# Fitting a minibinder to chromosome 7 open reading frame 50

The target is chromosome 7 open reading frame 50 from Boreoeutheria, possibly a single domain of it: DVDTELSPEEKRVLERKLKKERKKAERQRLRESGITAQNPPARHSGAELALAYLCGWAQKHKDWRFQKTRQTWLLLHMYNSDKVPNEHFPTLLAYLEGLQGRARELTVQKAEALMQELDEVGARDPDPLLLEKAQRARQVLQLLS

The starting design is a 76-residue minibinder: NEEEEEEEIERRFREEFSKIRERFLERLARARDRREKKRLKKRFRRQFYRLFKRYGDEISLEIWLRFFRFYRKLIQ

The predicted pose of the binder on its target:
């Protein structure tokens, strides 16, 4: 009678896999019962957190506080309309007006670089996406320079 | 009439740019060394962006890019 036994390491791997499957099944069961969207707190994306940060600032929410991580995210993604939609960009411009020091300098330099890139590329082969970024860059330069 | 108003705004912007450009070029021609030329270019940059701040989005992106190109060539 030949019996195939799992090694201790194989048993631990199997146990972890079964635990993952049970957790997945538990999530599915909760979803089917209609509890999913309101019980497990969804992890908010960086975009959702940064836009909430911006909106809280604009609404003067009493619990609002400066968060460098959220500001950095906004400055990094401000030219991507998929991440910072056009409806939020005027609010971001208002927020940017208060920038000082190195963050302000880098923001101006990046906007200048985008305008320069458009002049070198867009005149020969205009890219609608680059043109949209250039429009945002113009607004930044008009505000901060 | 919106087209006439836009043309007047662009004409006024061109006129103001021409004034700061002529003053810049006149002073640049008299500049004695590299340090003075650098100071003049910094002043011209401030004047150029102040002008664009005044006109805001009343100037089309196409016009803005044209004058930005002129400005860049002047400070090279």
């Amino acid at each position: 009678d030949v019996d195939t036994e799992l090694s201790p390491e194989e048993k631990r791997v199997l146990e972890r896999k079964l635990k993952k499957e049970r957790k997945k099944a538990e999530r599915q069961r909760l979803r089917e019962s209609g509890i999913t969207a309101q019980n497990p707190p969804a992890r908010h994306s960086g975009a959702e957190l940064a836009l909430a940060y911006l909106c809280g600032w604009a609404q003067k929410h009493k619990d609002w506080r400066f968060q460098k991580t959220r500001q950095t995210w906004l400055l990094l993604h401000m030219y991507n309309s998929d991440k910072v939609p056009n409806e939020h960009f005027p609010t971001l411009l208002a927020y940017l007006e208060g920038l000082q020091g190195r963050a302000r300098e880098l923001t101006v330099q990046k906007a200048e670089a985008l305008m320069q890139e458009l002049d070198e590329v867009g005149a020969r082969d205009p890219d609608p996406l680059l043109l949209e970024k250039a429009q945002r860059a113009r607004q930044v330069l008009q505000l901060l320079s | 009439n919106e087209e006439e108003e836009e043309e007047e705004i662009e004409r006024r912007f061109r006129e103001e740019f021409s004034k700061i450009r002529e003053r810049f070029l006149e002073r640049l021609a008299r500049a004695r060394d590299r340090r003075e030329k650098k100071r003049l270019k910094k002043r011209f940059r401030r004047q150029f962006y102040r002008l664009f701040k005044r006109y805001g989005d009343e100037i089309s992106l196409e016009i803005w890019l044209r004058f930005f190109r002129f400005y860049r060539k002047l400070i090279q």

The site is a mostly helical surface between target Glu105 and Ser145, mixing charged, polar and nonpolar side chains. Below, residues numbered above 100 belong to the target and all others to the binder. Every structure and every effect on binding here comes from computational prediction, not measurement. Each variant is compared with the reference, meaning the best design so far.

## The start of helix 3

We begin with p.Leu61Ala, in binder helix 3. The starting design has no reliable modelled placement on the target, so Leu61 has no assignable contacts. Set against the reference, the variant's predicted binding is inferior. Its placement is also unresolved, so contacts cannot explain the drop.

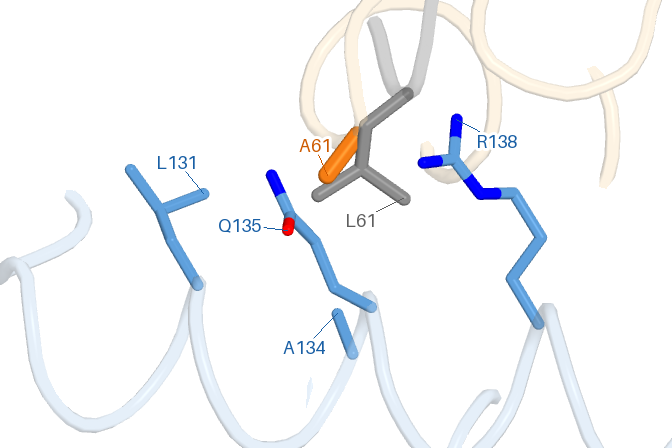
The p.Leu61Ala edit near target Leu131, Ala134, Gln135 and Arg138, with the old side chain gray, the new one orange and target residues blue. Only one of the repeated predictions is pictured each time, with dashes for its possible hydrogen bonds; the text follows the consensus of the predictions, so the two can differ.

The edit p.Leu61Phe puts an aromatic ring in place of the same leucine. In the modelled complex, this change is about affinity-neutral. The binder still finds no dependable position, suggesting that extra nonpolar bulk is not enough.

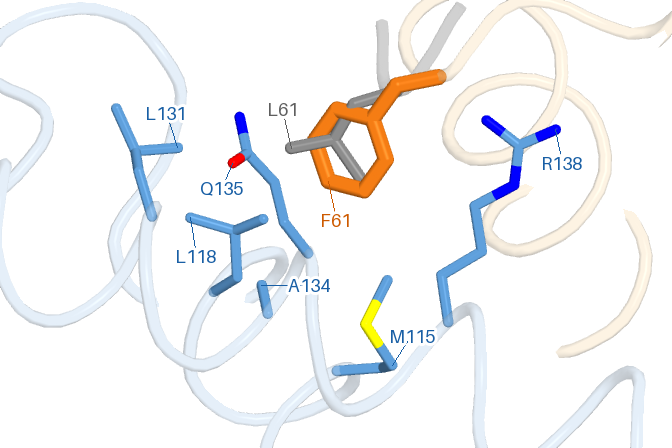
The p.Leu61Phe edit near target Met115, Leu118, Leu131, Ala134, Gln135 and Arg138.

With p.Leu61Met, that leucine becomes an unbranched side chain. Engineered into the reference, the edit is predicted to tighten binding greatly. The binder now settles on the target, with Met61 against Gln135 and Arg138. Methionine's flexibility probably allows a fit that branched leucine, rigid phenylalanine and short alanine cannot achieve. This variant becomes the reference.

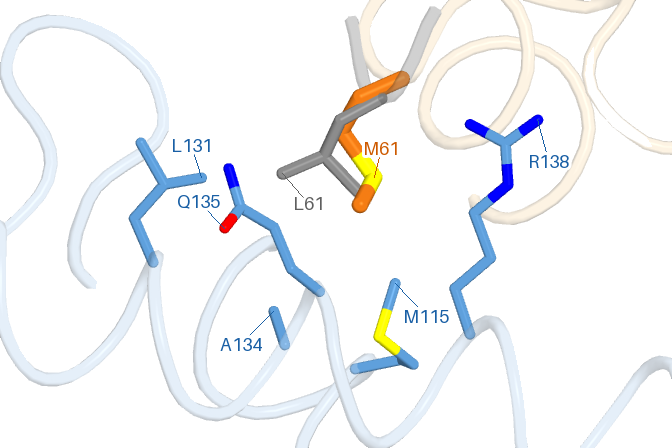
The p.Leu61Met edit beside target Met115, Leu131, Ala134, Gln135 and Arg138.

## The loop and the face of helix 3

Next, p.Ile59Tyr alters the binder loop before helix 3, where the Ile59 backbone hydrogen-bonds to target Arg138. Predicted binding deteriorates sharply. The complex loses its well-defined arrangement. Although the bond comes from the backbone, the side chain may help shape the loop that presents it.

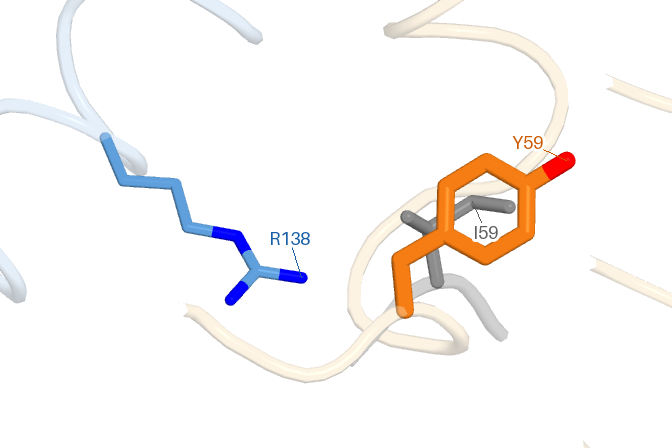
The p.Ile59Tyr edit near target Arg138.

In helix 3, p.Leu65Phe replaces a leucine resting on target Leu118. What this edit does, in the model, is boost binding. Phe65 lies against Met115, Asp119 and Ala134. Meanwhile, Met61 gains Leu131 and Ala134, and the Gly56 backbone gains a hydrogen bond to Arg138. The broader ring seems to seat the whole helix better, and the edit is carried forward.

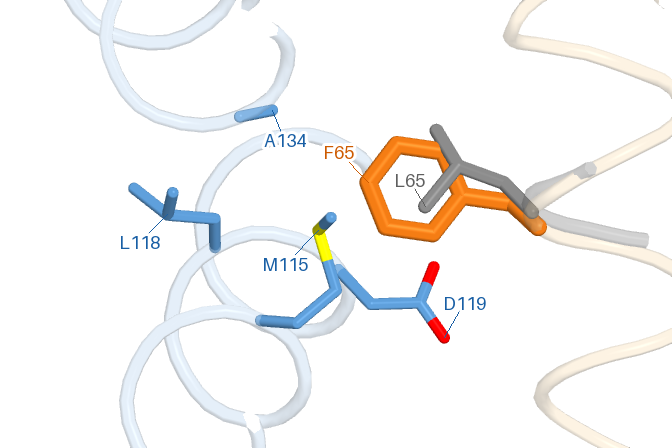
The p.Leu65Phe edit beside target Met115, Leu118, Asp119 and Ala134.

The edit p.Met61Asp introduces a charge where methionine touches target Leu131, Ala134, Gln135 and Arg138. Versus the reference, this variant is predicted to be much the weaker binder. Asp61 does form a hydrogen bond to Gln135 and a salt bridge with Arg138. These apparently cannot repay the lost nonpolar packing and the cost of stripping water from a carboxylate.

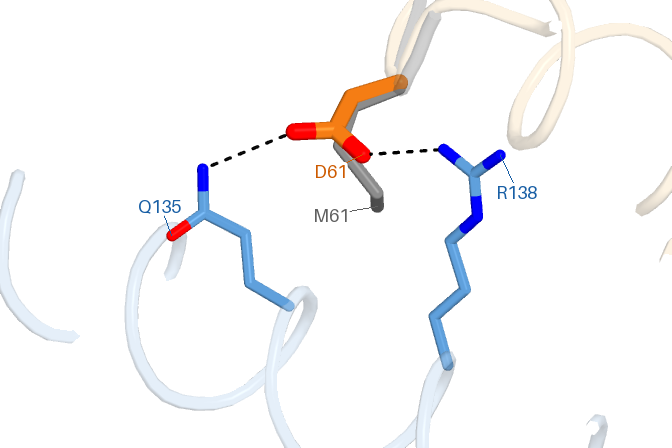
The p.Met61Asp edit, with the old binder overlaid on the new pose, beside target Gln135 and Arg138.

With p.Phe65Tyr, we add a hydroxyl to the ring that contacts target Met115, Asp119 and Ala134. The variant's computed binding is essentially indistinguishable from the reference's. Tyr65 keeps Met115 and Asp119 and exchanges Ala134 for Arg124. The ring probably does the useful work in both cases, and Phe65 stays.

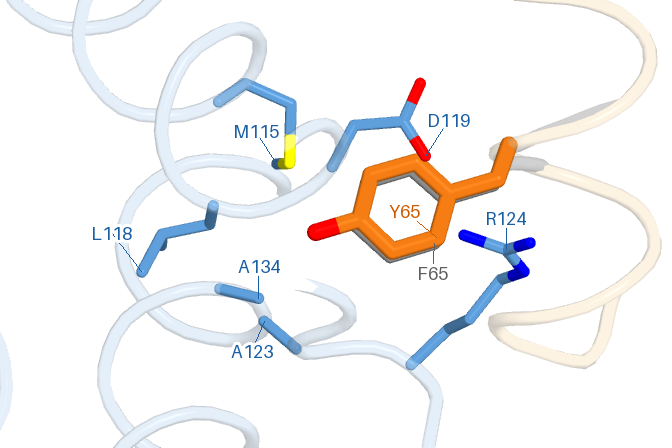
The p.Phe65Tyr edit among target Met115, Leu118, Asp119, Ala123, Arg124 and Ala134.

Now p.Ile59Tyr is tested on the reference that carries Phe65, where the Ile59 backbone still bonds to target Arg138. The change is predicted to be strongly affinity-reducing. Again no reliable placement emerges, so better packing on helix 3 does not appear to rescue this loop edit.

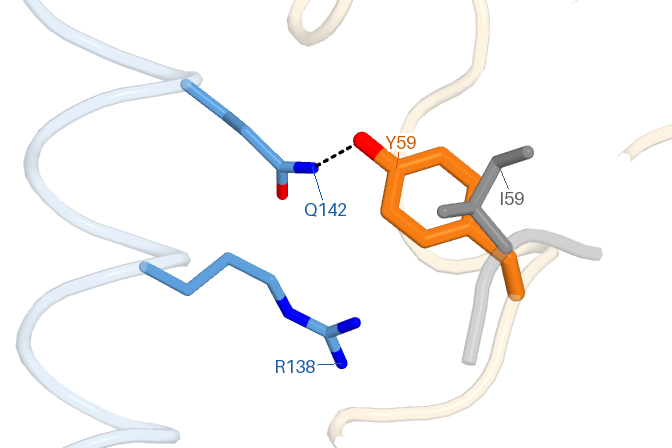
The p.Ile59Tyr edit near target Arg138 and Gln142.

Next door, p.Ser60Ala removes the hydroxyl from a loop residue that only grazes target Arg138. Built into the reference, the edit loosens predicted binding considerably. Ala60 grazes Arg138 too, but Gly56 loses its bond to that arginine, and binder Trp64 loses both its packing on Leu141 and its hydrogen bond to Gln142. Serine often caps the start of a helix, so its role here may be to hold the binder in shape.

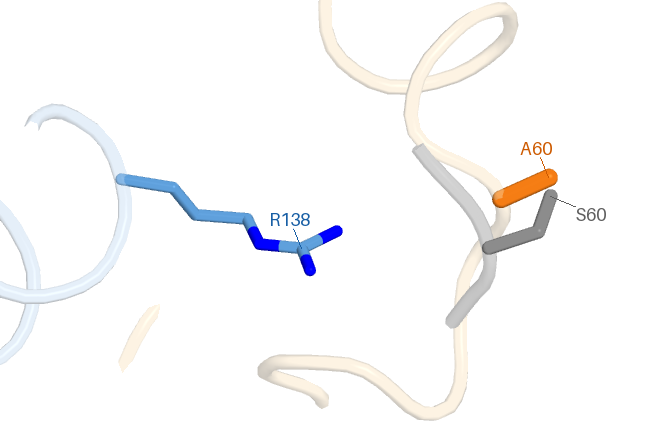
The p.Ser60Ala edit near target Arg138.

Further along helix 3, p.Phe68His changes a ring that sits on target Met115 and Gln116. Modelled binding deteriorates. His68 makes only glancing contact with Met115 and Leu141, and binder Arg69 no longer packs on Asp119. The smaller, more polar ring is probably a poorer cover for the target's methionine.

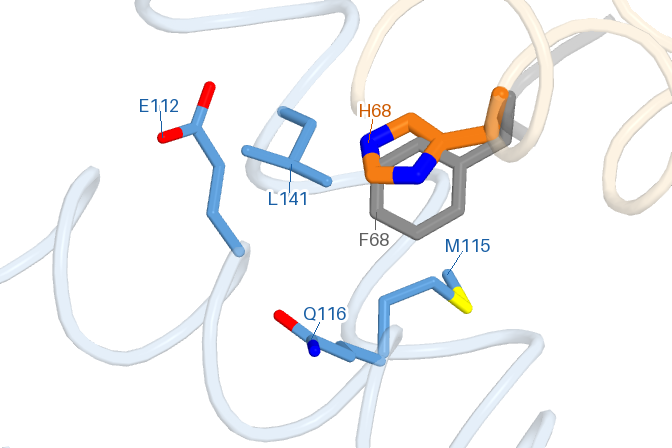
The p.Phe68His edit among target Glu112, Met115, Gln116 and Leu141.

Back in the loop, p.Ile59Pro constrains the backbone that hydrogen-bonds to target Arg138. The expected effect is to reduce binding severely. Pro59 has no lasting target contact, and the interface rearranges: the Phe52 and Gly56 backbones bond to Gln142, Phe65 picks up Leu118, and Trp64 loses Met115, Leu141 and Gln142. Proline, like tyrosine, may disturb a loop shape that isoleucine supports.

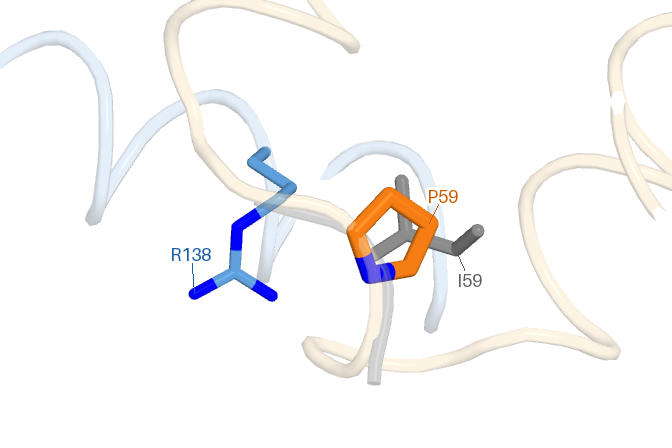
The p.Ile59Pro edit near target Arg138.

## Helices 2 and 3 side by side

In binder helix 2, p.Tyr49Leu replaces a tyrosine that hydrogen-bonds to target Glu112 and packs against Glu112, Leu141 and Ser145. Versus the reference, the variant is predicted to be a far weaker binder. Leu49 retains Leu141 and Ser145 but not Glu112. Binder Arg45 gains contact with that glutamate, while Arg69 loses its packing on Asp119. Tyrosine likely suits this spot because it offers both a nonpolar ring and a hydroxyl that reaches the acid.

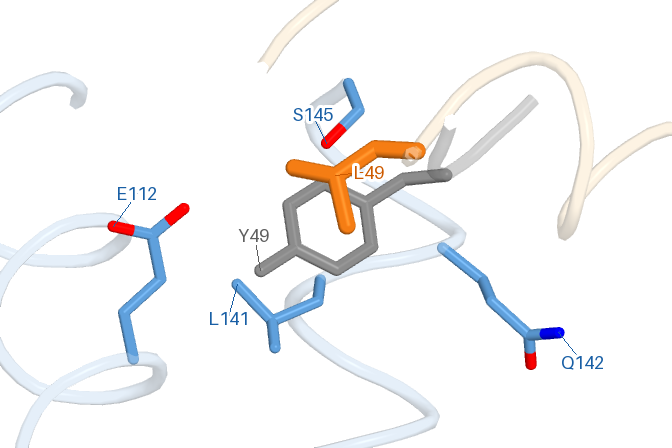
The p.Tyr49Leu edit beside target Glu112, Leu141, Gln142 and Ser145.

On helix 3, p.Trp64Phe shrinks a ring that contacts target Met115, Arg138 and Leu141 and hydrogen-bonds to Gln142. Set against the reference, the variant's predicted binding is superior. Phe64 keeps only Met115 and Arg138, while binder Tyr71 now packs on Glu112. The smaller ring may let the helix settle more comfortably, though the contacts alone do not establish this. This variant is the new reference.

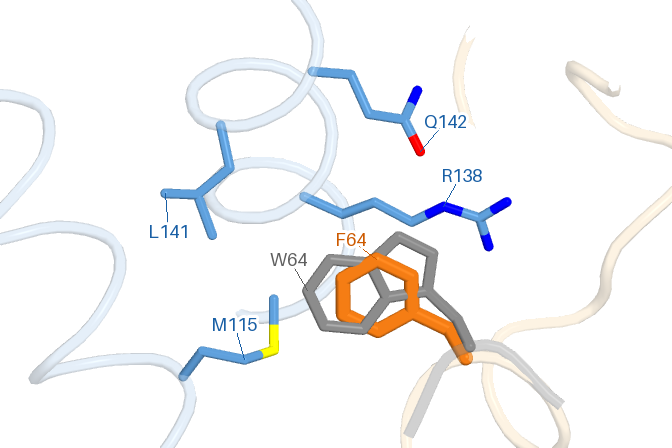
The p.Trp64Phe edit beside target Met115, Arg138, Leu141 and Gln142.

With Phe64 in place, we revisit p.Tyr49Leu, the tyrosine still touching target Glu112, Leu141 and Ser145. In the modelled complex, the change is strongly affinity-reducing. Leu49 again misses Glu112, and Arg45 switches its salt bridge from Glu105 to Glu112. Arg46 also loses Ser145, and Tyr71 loses Glu112. The redirected arginine seems unable to stand in for the tyrosine.

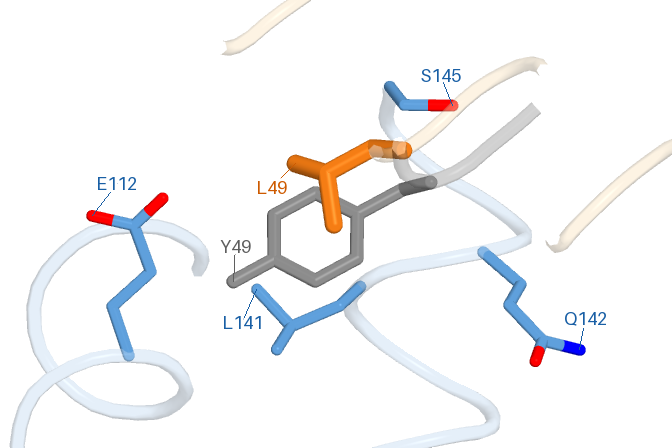
The p.Tyr49Leu edit among target Glu112, Leu141, Gln142 and Ser145.

The edit p.Arg69Tyr removes a helix 3 arginine that packs against target Asp119 and forms a salt bridge with it. Introduced into the reference, it is predicted to loosen binding. Tyr69 merely brushes Asp119. Phe68 gains contact with Asp119 and Arg72 pairs with Glu120, but Arg45 loses its bridge to Glu105. A neutral ring is probably a poor substitute for a positive charge opposite this acid.

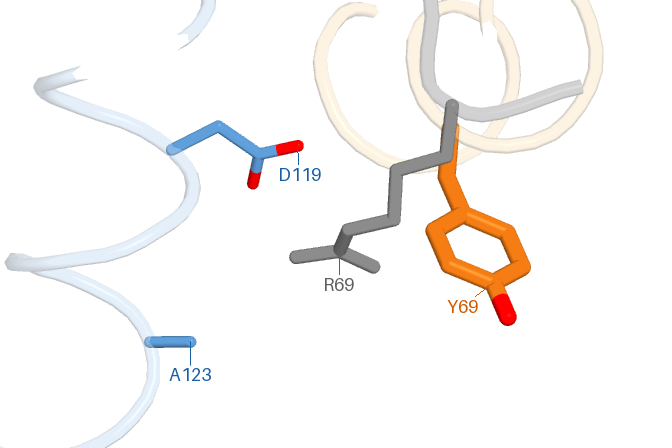
The p.Arg69Tyr edit near target Asp119 and Ala123.

## Around target Gln116, Gln142 and Ser145

Late in helix 3, p.Arg72Met replaces an arginine that rests on target Gln116 and hydrogen-bonds to it. Predicted binding persists about unchanged. Met72 packs on Glu112 and Gln116, so added packing may offset the missing bond. The reference keeps Arg72.

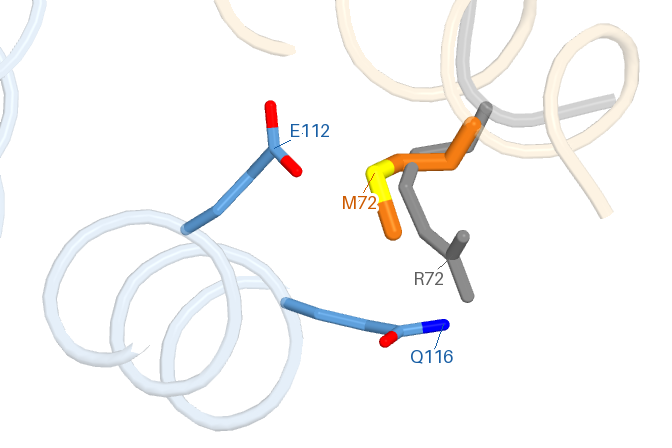
The p.Arg72Met edit beside target Glu112 and Gln116.

In helix 2, p.Phe52Thr puts a small polar residue where a ring leans on target Gln142. According to the model, this basically leaves binding as it was. Thr52 hydrogen-bonds to Gln142, while Gly56 loses its bond to Arg138. Gains and losses plausibly cancel, and the edit is not kept.

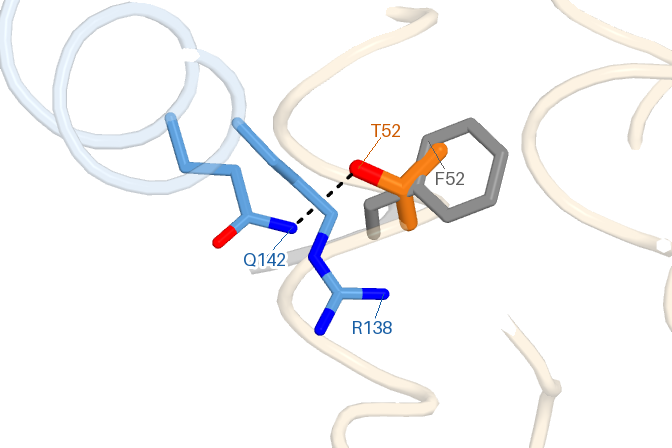
The p.Phe52Thr edit near target Arg138 and Gln142.

Also in helix 2, p.Arg46Asp reverses the charge of a residue touching target Ser145. Versus the reference, the variant is predicted to be about as good a binder. Asp46 still touches Ser145, and binder Arg50 joins it there. Charge seems to matter little at this position, and the reference stands.

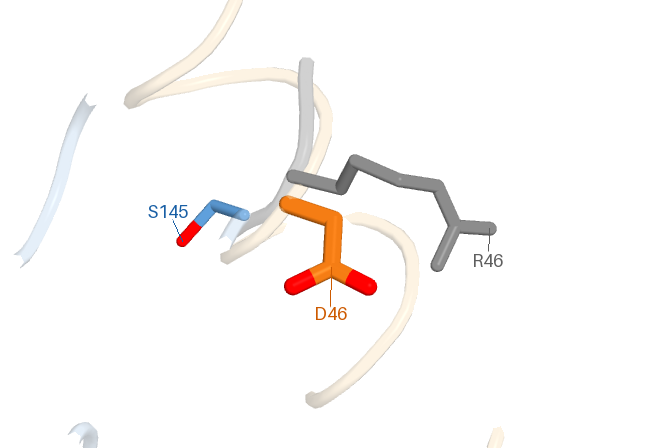
The p.Arg46Asp edit beside target Ser145.

## The whole interface

The best design overall is p.Leu61Met/p.Trp64Phe/p.Leu65Phe. It has a confidently modelled interface and is predicted to bind far better than the starting design.

Its sequence is: NEEEEEEEIERRFREEFSKIRERFLERLARARDRREKKRLKKRFRRQFYRLFKRYGDEISMEIFFRFFRFYRKLIQ

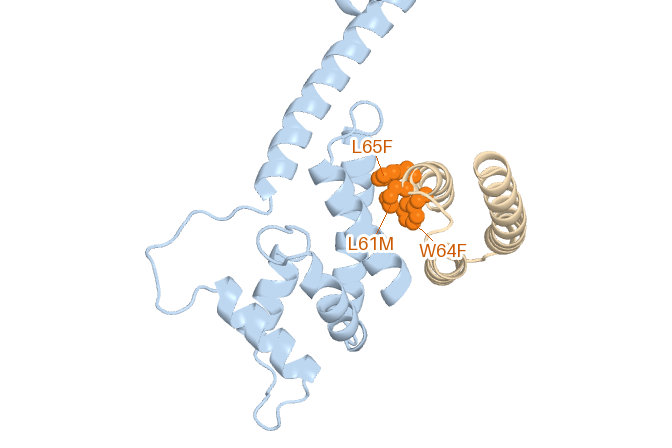
The final complex, with the target pale blue, the binder pale orange and the side chains that differ from the start as orange spheres.

For this target, the predictions favor a nonpolar helix face centred on its Met115. Binder position 61 does best with flexible methionine, reaching Met115, Leu131, Ala134, Gln135 and Arg138. Phenylalanine is preferred to tryptophan at 64 and to histidine at 68, while position 65 takes either phenylalanine or tyrosine.

Around this core, the predictions favor Tyr49 facing target Glu112, Arg69 facing Asp119, and a loop that keeps Ile59 and Ser60 and offers its backbone to Arg138. Positions 46, 52 and 72 each tolerate the one substitution tried.

The edits to avoid, on these predictions, are alanine or aspartate at 61, tyrosine or proline at 59, alanine at 60, leucine at 49, histidine at 68 and tyrosine at 69. Good nonpolar fit and an undisturbed loop appear to count for more than an added polar bond.